The target is curli production assembly/transport component CsgE from an Acidobacteriota bacterium.

Target sequence: MHRQLLVTLTTIVILVAANPTTAAQNSKRDNLKGIGPLDLIIEDLQPDLERGQLTRAMLQTVVEDRLHQSDIALSKTADPYIYLNVNSFAINEDLYAYSIDLQVNASVTLAETGQVTVATIWSVAALGRVSSTRLPTIINDVINQVDKLANDYVAVNPIQP

Starting binder sequence: MKVTITINKTEDYYSVIFSNLSPSARKLFDELQDKIIEFFKSDDPELPLEEFLKEKFGFEIEE

Predicted starting complex, target first:
């Protein structure tokens, strides 16, 4: 018997009146070109998630597995890194809100000064809600964001046979 | 500024993902958090999330 999770995906492009360059969206993906290997940094989870049986160890395993499926190399000595932060807070007795931040950060040289600093070169963020009895399902939303990263990375760093 | 969102509605969770965040798009995400959380408090909202975002924040949706 297949147990299928019903997923409704709706992608909406929102224009905000301030402007201008749609090139910025495409250049975010382009910022990943030639980047690799990457370190992986996952923030500690709040105790409520750990008690609800969503653990940092589970996140680590799932994220590593999804990145490896796309042949994205990980290294603890790499300078660029993937940053994942999952936060949560109770809305009421039955519901939690959560946020997911997934970033790629790298050393960059500022064109005006020559100074080297760390910048976020790629980022996604999510807000969601989940039942207080279903906290581990947040990991499926993490997977969605890791898959967005993996797809963007592979698009500009194609796998060669 | 163009911000791509993806809305996920499953039996277990309901979320909105903001993709390709520039610093200004990230600031917009941070400013919207409280309003989106308020939307999530209702079990039977009047509008779908995408219409709520359009109504409350004056977004124009490119279809």
């Amino acid at each position: 018997m297949h147990r299928q999770l019903l997923v409704t995906l709706t992608t909406i492009v929102i224009l905000v009146a301030a402007n201008p360059t749609t090139a910025a969206q495409n250049s975010k993906r382009d910022n990943l070109k030639g980047i690799g290997p990457l370190d992986l940094i996952i923030e500690d989870l709040q105790p409520d998630l750990e008690r609800g049986q969503l653990t940092r160890a589970m996140l680590q395993t799932v994220v590593e597995d999804r990145l490896h499926q796309s042949d994205i190399a990980l290294s603890k000595t790499a300078d660029p890194y993937i940053y994942l932060n999952v936060n949560s807070f109770a809305i009421n007795e039955d519901l939690y809100a959560y946020s997911i931040d997934l970033q790629v950060n790298a050393s960059v040289t500022l064109a005006e000064t020559g100074q080297v600093t760390v910048a976020t070169i790629w980022s996604v963020a999510a807000l969601g809600r989940v039942s207080s009895t279903r906290l581990p399902t947040i990991i499926n939303d993490v997977i969605n964001q890791v898959d967005k990263l993996a797809n963007d990375y592979v698009a500009v760093n194609p796998i060669q046979p | 500024m163009k911000v791509t969102i993806t809305i996920n509605k499953t039996e277990d969770y309901y979320s909105v993902i903001f993709s390709n965040l520039s610093p200004s798009a990230r600031k917009l995400f941070d400013e919207l958090q409280d309003k989106i959380i308020e939307f999530f408090k209702s079990d039977d909202p009047e509008l779908p999330l995408e219409e709520f975002l359009k109504e409350k924040f004056g977004f124009e949706i490119e279809e």

All structures here were modeled, and every verdict on binding is a prediction from those models rather than a measurement.

## Variant 1

Two binder edits, N to H at position 8 and F to Y at position 18, were computed to be strongly unfavorable. In the binder's first strand, N8 had rested against target L9, while in the second, F18 had formed a backbone hydrogen bond with target A125. The variant could not be placed reliably on the target, and the starting design remained the parent sequence.

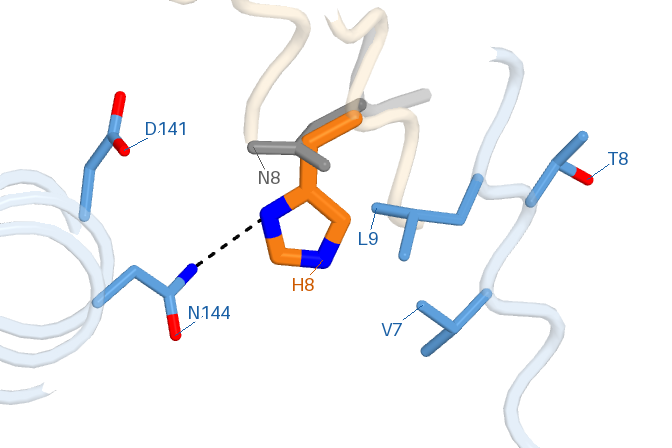
N to H at position 8 near target L9, D141 and N144, with the old side chain gray, the new one orange and target residues blue. Throughout, dashed lines are the polar contacts of just the one model drawn; some don't hold up in repeat predictions, and the text doesn't count them.

## Variant 2

Changing L to F at position 28 and L to A at position 53 was computed to be unfavorable. Neither helical position offered much to the interface: L28 had grazed target V16, F28 made no lasting contact, and A53 only brushed target I14. Exchanging leucines for larger and smaller residues may have disturbed the binder's own packing.

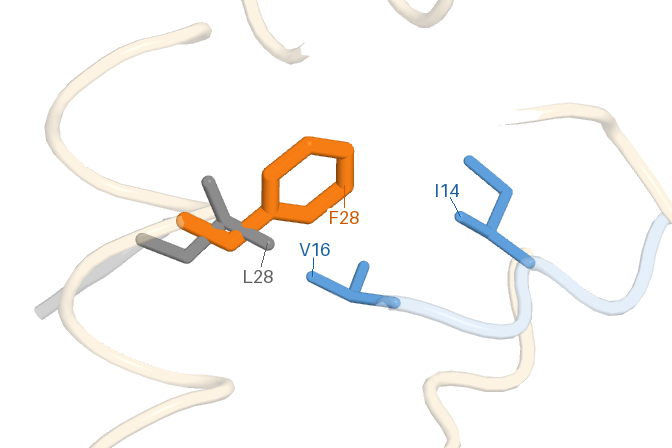
L to F at position 28, with target I14 and V16.

## Variant 3

A single edit in the second strand, S to Y at position 19, was computed to be unfavorable. Serine had only skimmed target S123, V124 and K148, whereas tyrosine packed against the last two. However, binder I17 lost K148 and binder K2 lost target Q25, so the ring may have gained its contacts at other residues' expense.

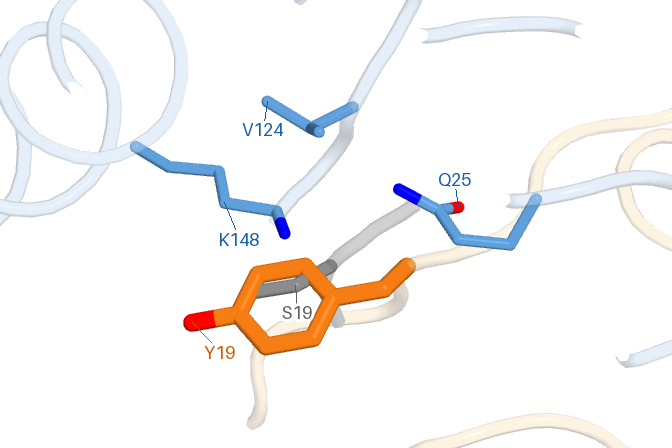
S to Y at position 19, with target Q25, V124 and K148.

## Variant 4

The loop edits S to T at position 22 and G to E at position 58 were computed to be favorable. T22 gave up serine's faint contact with target K28, and E58 just reached target V16. Elsewhere, binder I37 gained target A97 and binder P45 gained target R129, while binder L21 lost its packing on target residues 123 to 125. Any benefit seemed indirect and could not be assigned to either edit. This variant became the parent sequence.

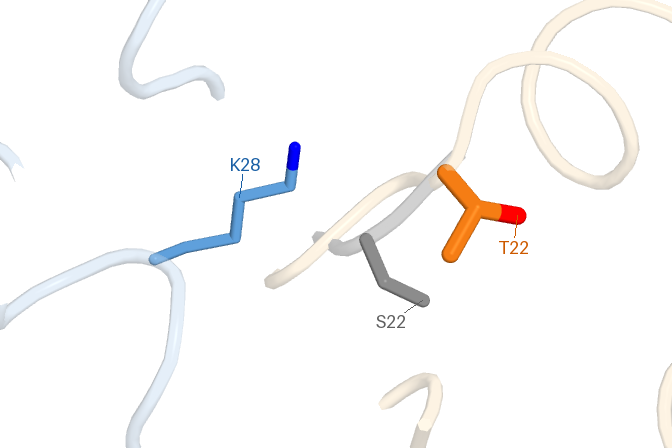
S to T at position 22, with target K28.

## Variant 5

Replacing I with R at position 5 and N with R at position 20 was computed to be highly unfavorable. I5 had lain loosely along the target's hydrophobic I12, V13 and I14. N20 had hydrogen bonded to the backbone of target Q25 and packed against target K28. No dependable bound structure emerged. Arginine may have suited neither a nonpolar surface nor a neighboring lysine.

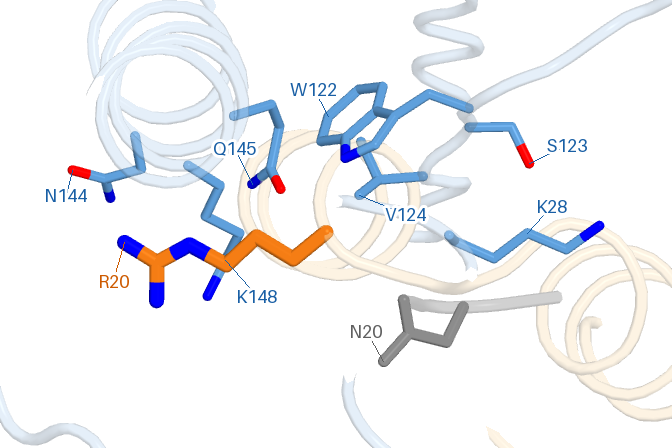
N to R at position 20, with the variant overlaid on the earlier design's pose, near target K28, S123 and V124.

## Variant 6

Together, E to D at position 11 and Q to Y at position 33 were computed to be neutral. In its loop, E11 had scarcely reached target R134, whereas D11 hydrogen bonded to the backbone of target L6. On the first helix, tyrosine lay against target L127 as glutamine had. Binder L21 regained target A125, but binder I37 lost target A97, so gains and losses may have balanced. The parent sequence was kept.

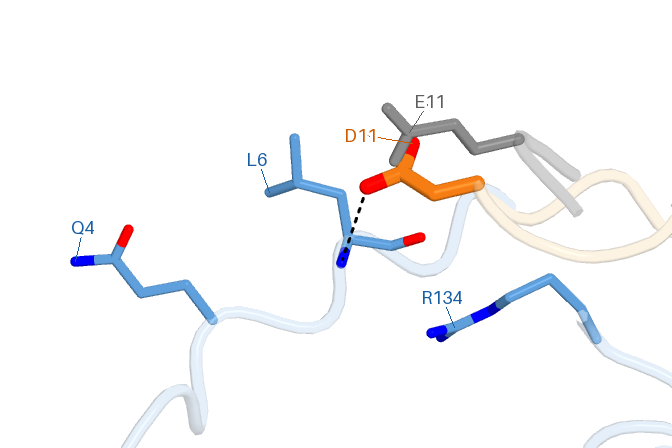
E to D at position 11, with target Q4, L6 and R134.

## Variant 7

The pairing of N to S at position 8 with F to V at position 40 was computed to be very unfavorable. N8 had only light contacts in this parent sequence, but F40, on the first helix, had covered target L127, G128 and R129. The variant had no trustworthy pose. Valine probably could not fill the ring's space, although the two edits were not separated.

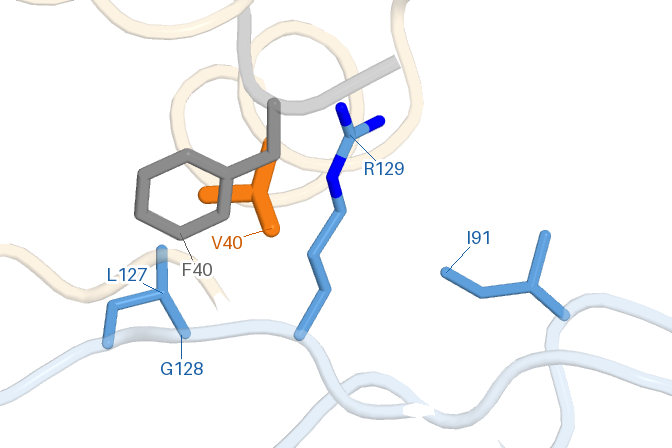
F to V at position 40, with target I91, L127, G128 and R129.

## Variant 8

On its own, I to V at position 7 was computed to be favorable. Isoleucine in the first strand had packed against target I12, whereas valine, one carbon smaller, had no persistent target contact. The binder shifted, and its I37 gained target I91. The smaller residue perhaps let the helix settle against the target. This variant became the parent sequence.

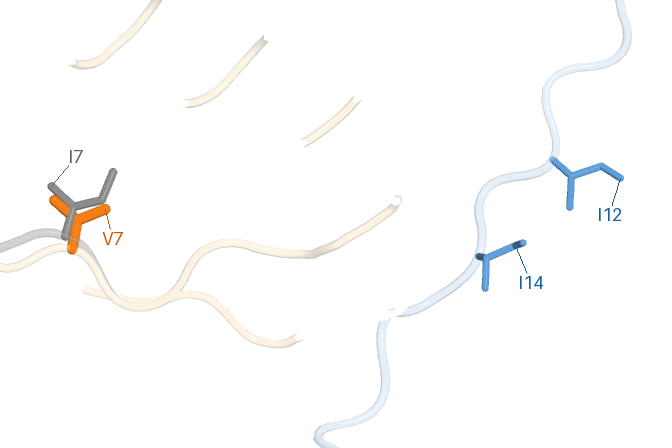
I to V at position 7, with target I12 and I14.

## Variant 9

Two second-strand edits, Y to D at position 13 and I to F at position 17, were computed to be unfavorable. Y13 had packed against target Y98, V130, N140 and D141 and hydrogen bonded to N144. Aspartate kept only V130 of these, adding a hydrogen bond to the target's S131 backbone and a salt bridge with R134. As the binder moved, its D12 lost that same R134 bridge. F17 kept target Q145 and traded A126 for V124 and K148. The new contacts apparently did not replace the ring's broad coverage.

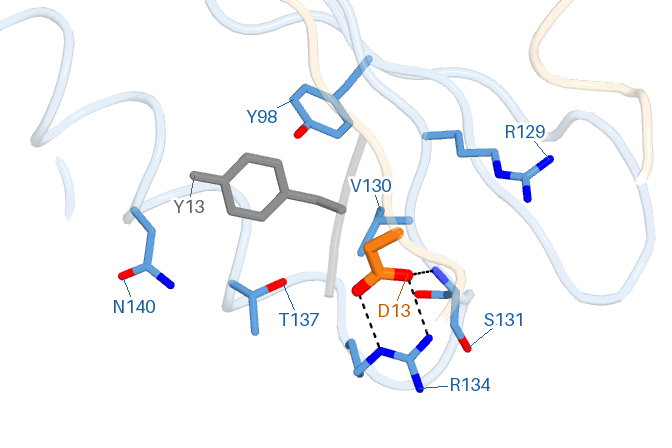
Y to D at position 13, with target Y98, V130, S131, R134 and N140.

## Variant 10

Combining S to R at position 15 with I to V at position 17 was computed to be markedly unfavorable. Arginine replaced serine's hydrogen bond to target D141 with a salt bridge, and valine kept target Q145 but lost A126. In the shifted pose, binder N8 and Y13 both lost D141. The long arginine may have crowded a site that three binder residues had shared.

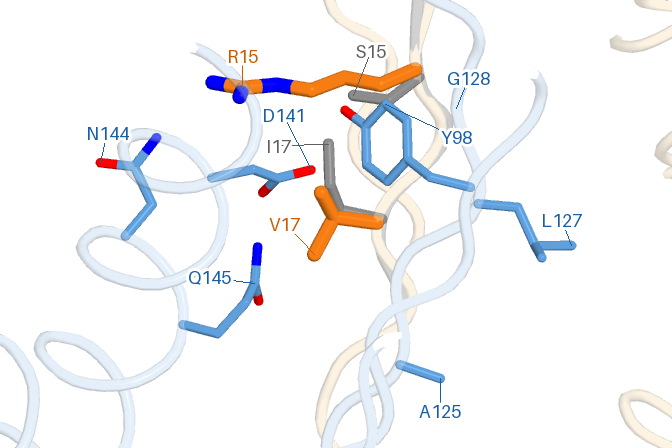
I to V at position 17 and S to R at position 15, with the old binder overlaid on the new pose, near target D141, N144 and Q145.

## Variant 11

The edits T to L at position 6 and Y to L at position 13 were computed to be unfavorable. The first removed a hydrogen bond to target K148. At position 13, leucine packed against target V130 and T137 but lost Y98, N140, D141 and the hydrogen bond to N144, and the binder shifted. Both edits removed a hydroxyl, and nonpolar packing alone seemed a poor substitute.

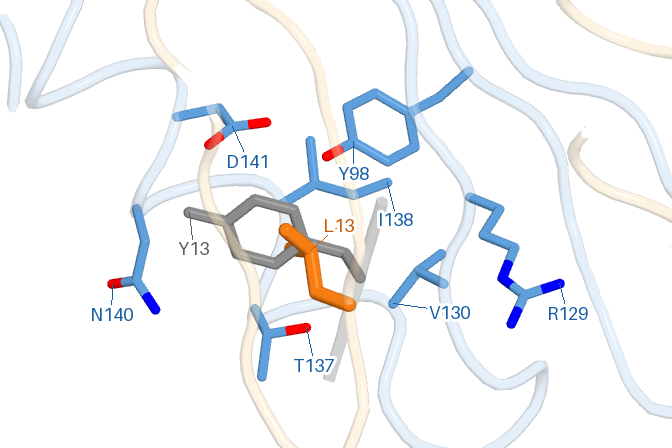
Y to L at position 13, with target Y98, V130, T137, N140 and D141.

## Variant 12

A variant with Y to E at position 13 and R to S at position 26 was computed to be strongly unfavorable. It lacked both the tyrosine ring and the arginine on the first helix that had formed a salt bridge with target D101. No reliable complex was obtained. Either loss could have mattered, and glutamate may also have been repelled by target D141.

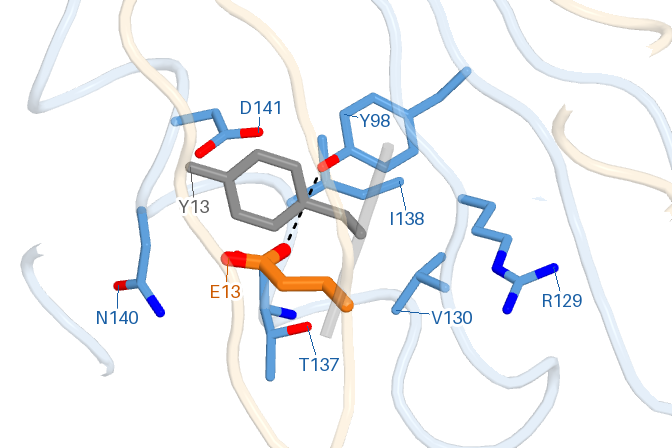
Y to E at position 13, with target Y98, V130, N140 and D141.

## Variant 13

Made alone, Y to D at position 13 was computed to be highly unfavorable. As in variant 9, aspartate reached target V130, S131 and R134, while binder D12 lost target R134 and T137 and binder N8 lost target D141. This isolated the cost of replacing tyrosine with a short acid. It also suggested that F17 had softened the loss in variant 9.

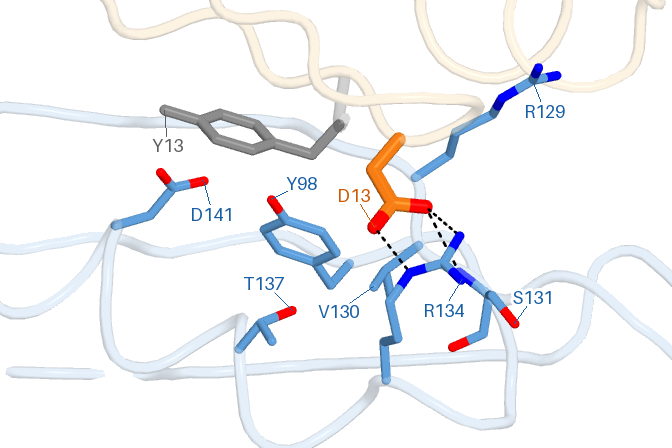
Y to D at position 13, with target Y98, V130, S131, R134 and D141.

## Variant 14

Changing D to S at position 12 and V to M at position 16 was computed to be very unfavorable. Serine formed a backbone hydrogen bond with target S131, but the salt bridge to R134 and the packing on T137 were gone. M16 preserved the backbone pairing with target L127. The binder moved, and its Y13 lost target N140, D141 and N144, hinting that D12 had helped position this end of the strand.

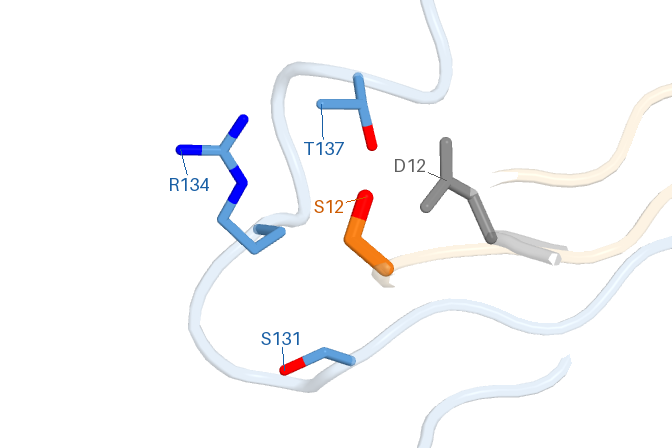
D to S at position 12, with target S131, R134 and T137.

## Variant 15

The combination of V to F at position 16 and K to D at position 41 was computed to be unfavorable. Both positions kept their contacts: the backbone pairing with target L127 and the packing on target I91, respectively. The pose changed, however, and binder N8 lost target D141 while binder I17 lost target A126. New backbone bonds from binder V3 and I5 to target I14 and I12 apparently did not compensate.

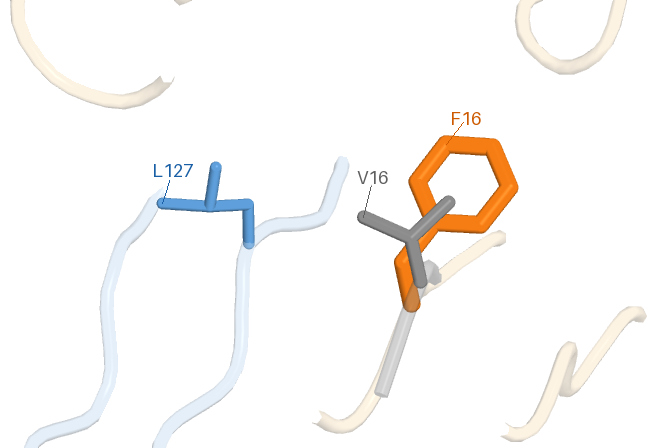
V to F at position 16, with the old binder overlaid on the new pose, beside target L127.

## Variant 16

Introducing F to Y at position 18 with N to D at position 20 was computed to be sharply unfavorable. Y18 retained the backbone bond to target A125, but D20 touched target K28 only lightly despite their opposite charges. The binder shifted, and its N8 lost target D141. These changes hardly explained so large a penalty. Y18 had also appeared in variant 1, but was never tested alone.

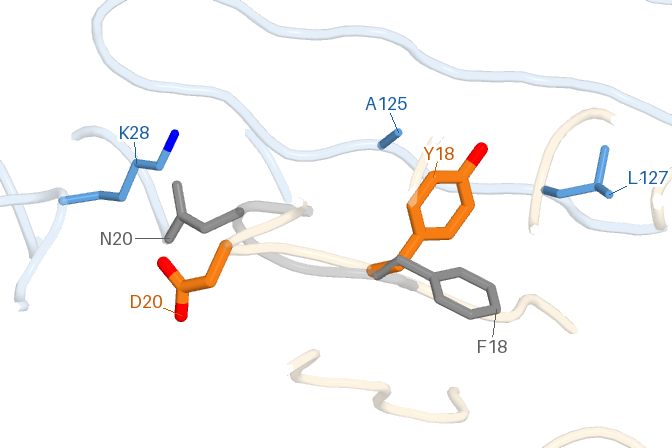
N to D at position 20 and F to Y at position 18, with the old binder overlaid on the new pose, near target K28, A125 and L127.

## Variant 17

Two conservative loop edits, L to M at position 21 and E to D at position 60, were computed to be favorable. Methionine brushed target K28 and A125 where leucine had brushed S123, and D60 came just within reach of target I14. The pose shifted, with binder I17 losing target A126 and binder I37 losing target I91, so the contacts did not account for the gain. This variant became the parent sequence.

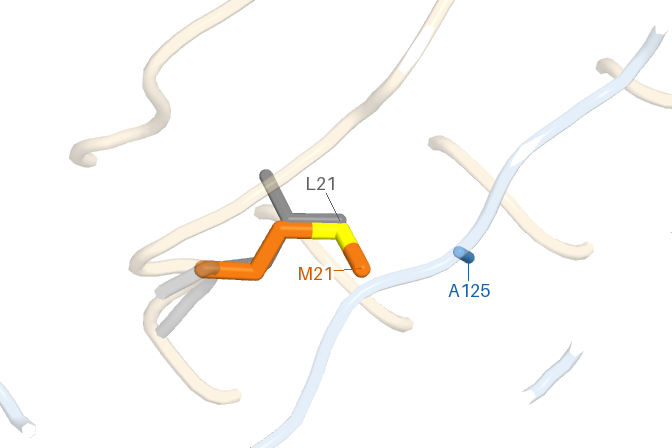
L to M at position 21, with the old binder overlaid on the new pose, beside target A125.

## Variant 18

The edit F to Y at position 57 was computed to be strongly unfavorable. Neither residue, on the second helix, made a lasting target contact. Nevertheless, the binder moved, its I37 lost target A97, and its P45 lost target R129. The added hydroxyl may have upset the internal packing that positioned the helices.

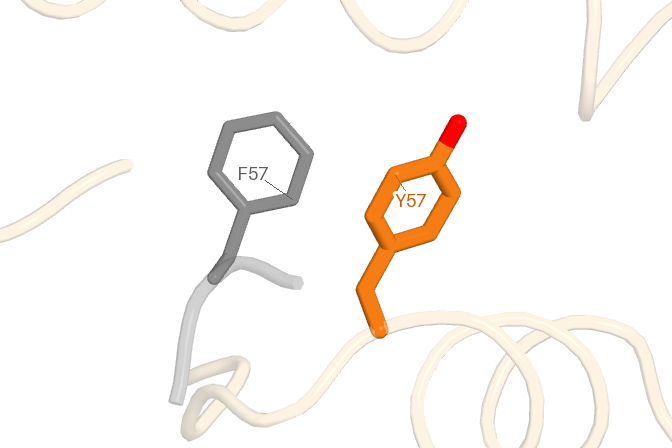
F to Y at position 57, with no target residue near enough to be drawn.

## What the predictions favor

Variant 17 was the best design, with a confidently modeled interface and far better predicted binding than the start. It carried I to V at position 7, L to M at position 21, S to T at position 22, G to E at position 58 and E to D at position 60.

Final binder sequence: MKVTITVNKTEDYYSVIFSNMTPSARKLFDELQDKIIEFFKSDDPELPLEEFLKEKFEFDIEE

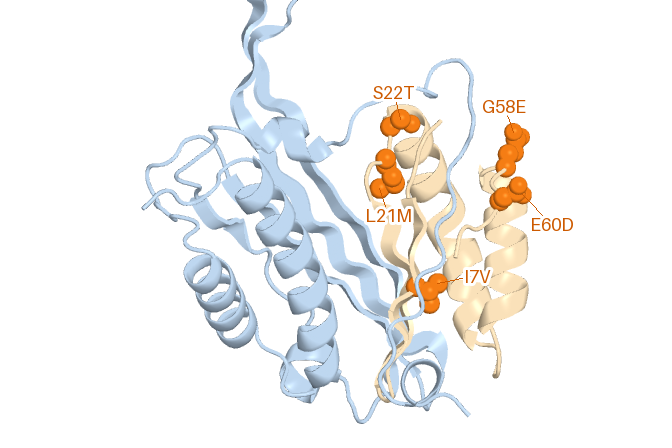
The final complex, with the target pale blue, the binder pale orange and the side chains that differ from the start as orange spheres.

The predictions favored a binder strand pairing its backbone at positions 14, 16 and 18 with target R129, L127 and A125. Along it, they favored an acid at position 12 for target R134, and tyrosine at position 13 to cover target V130, N140 and D141 and hydrogen bond to N144. Small polar residues at binder positions 8 and 15 shared target D141.

On the first helix, the best model used R26 to pair with target D101, and hydrophobic F29, I36 and F40 to cover target L127. Binder I37 and K41 met target F89, A97 and I91. Most of these roles were inferred from contacts rather than isolated edits.

The favorable edits all lay outside this core, and most were conservative. The predictions argued most directly against aspartate at binder position 13 and tyrosine at positions 19 and 57. Paired edits also cautioned against shrinking F40, removing the charge of D12 or R26, and enlarging positions 15 or 16. A new salt bridge or packing contact was generally a poor trade when established contacts were lost with it.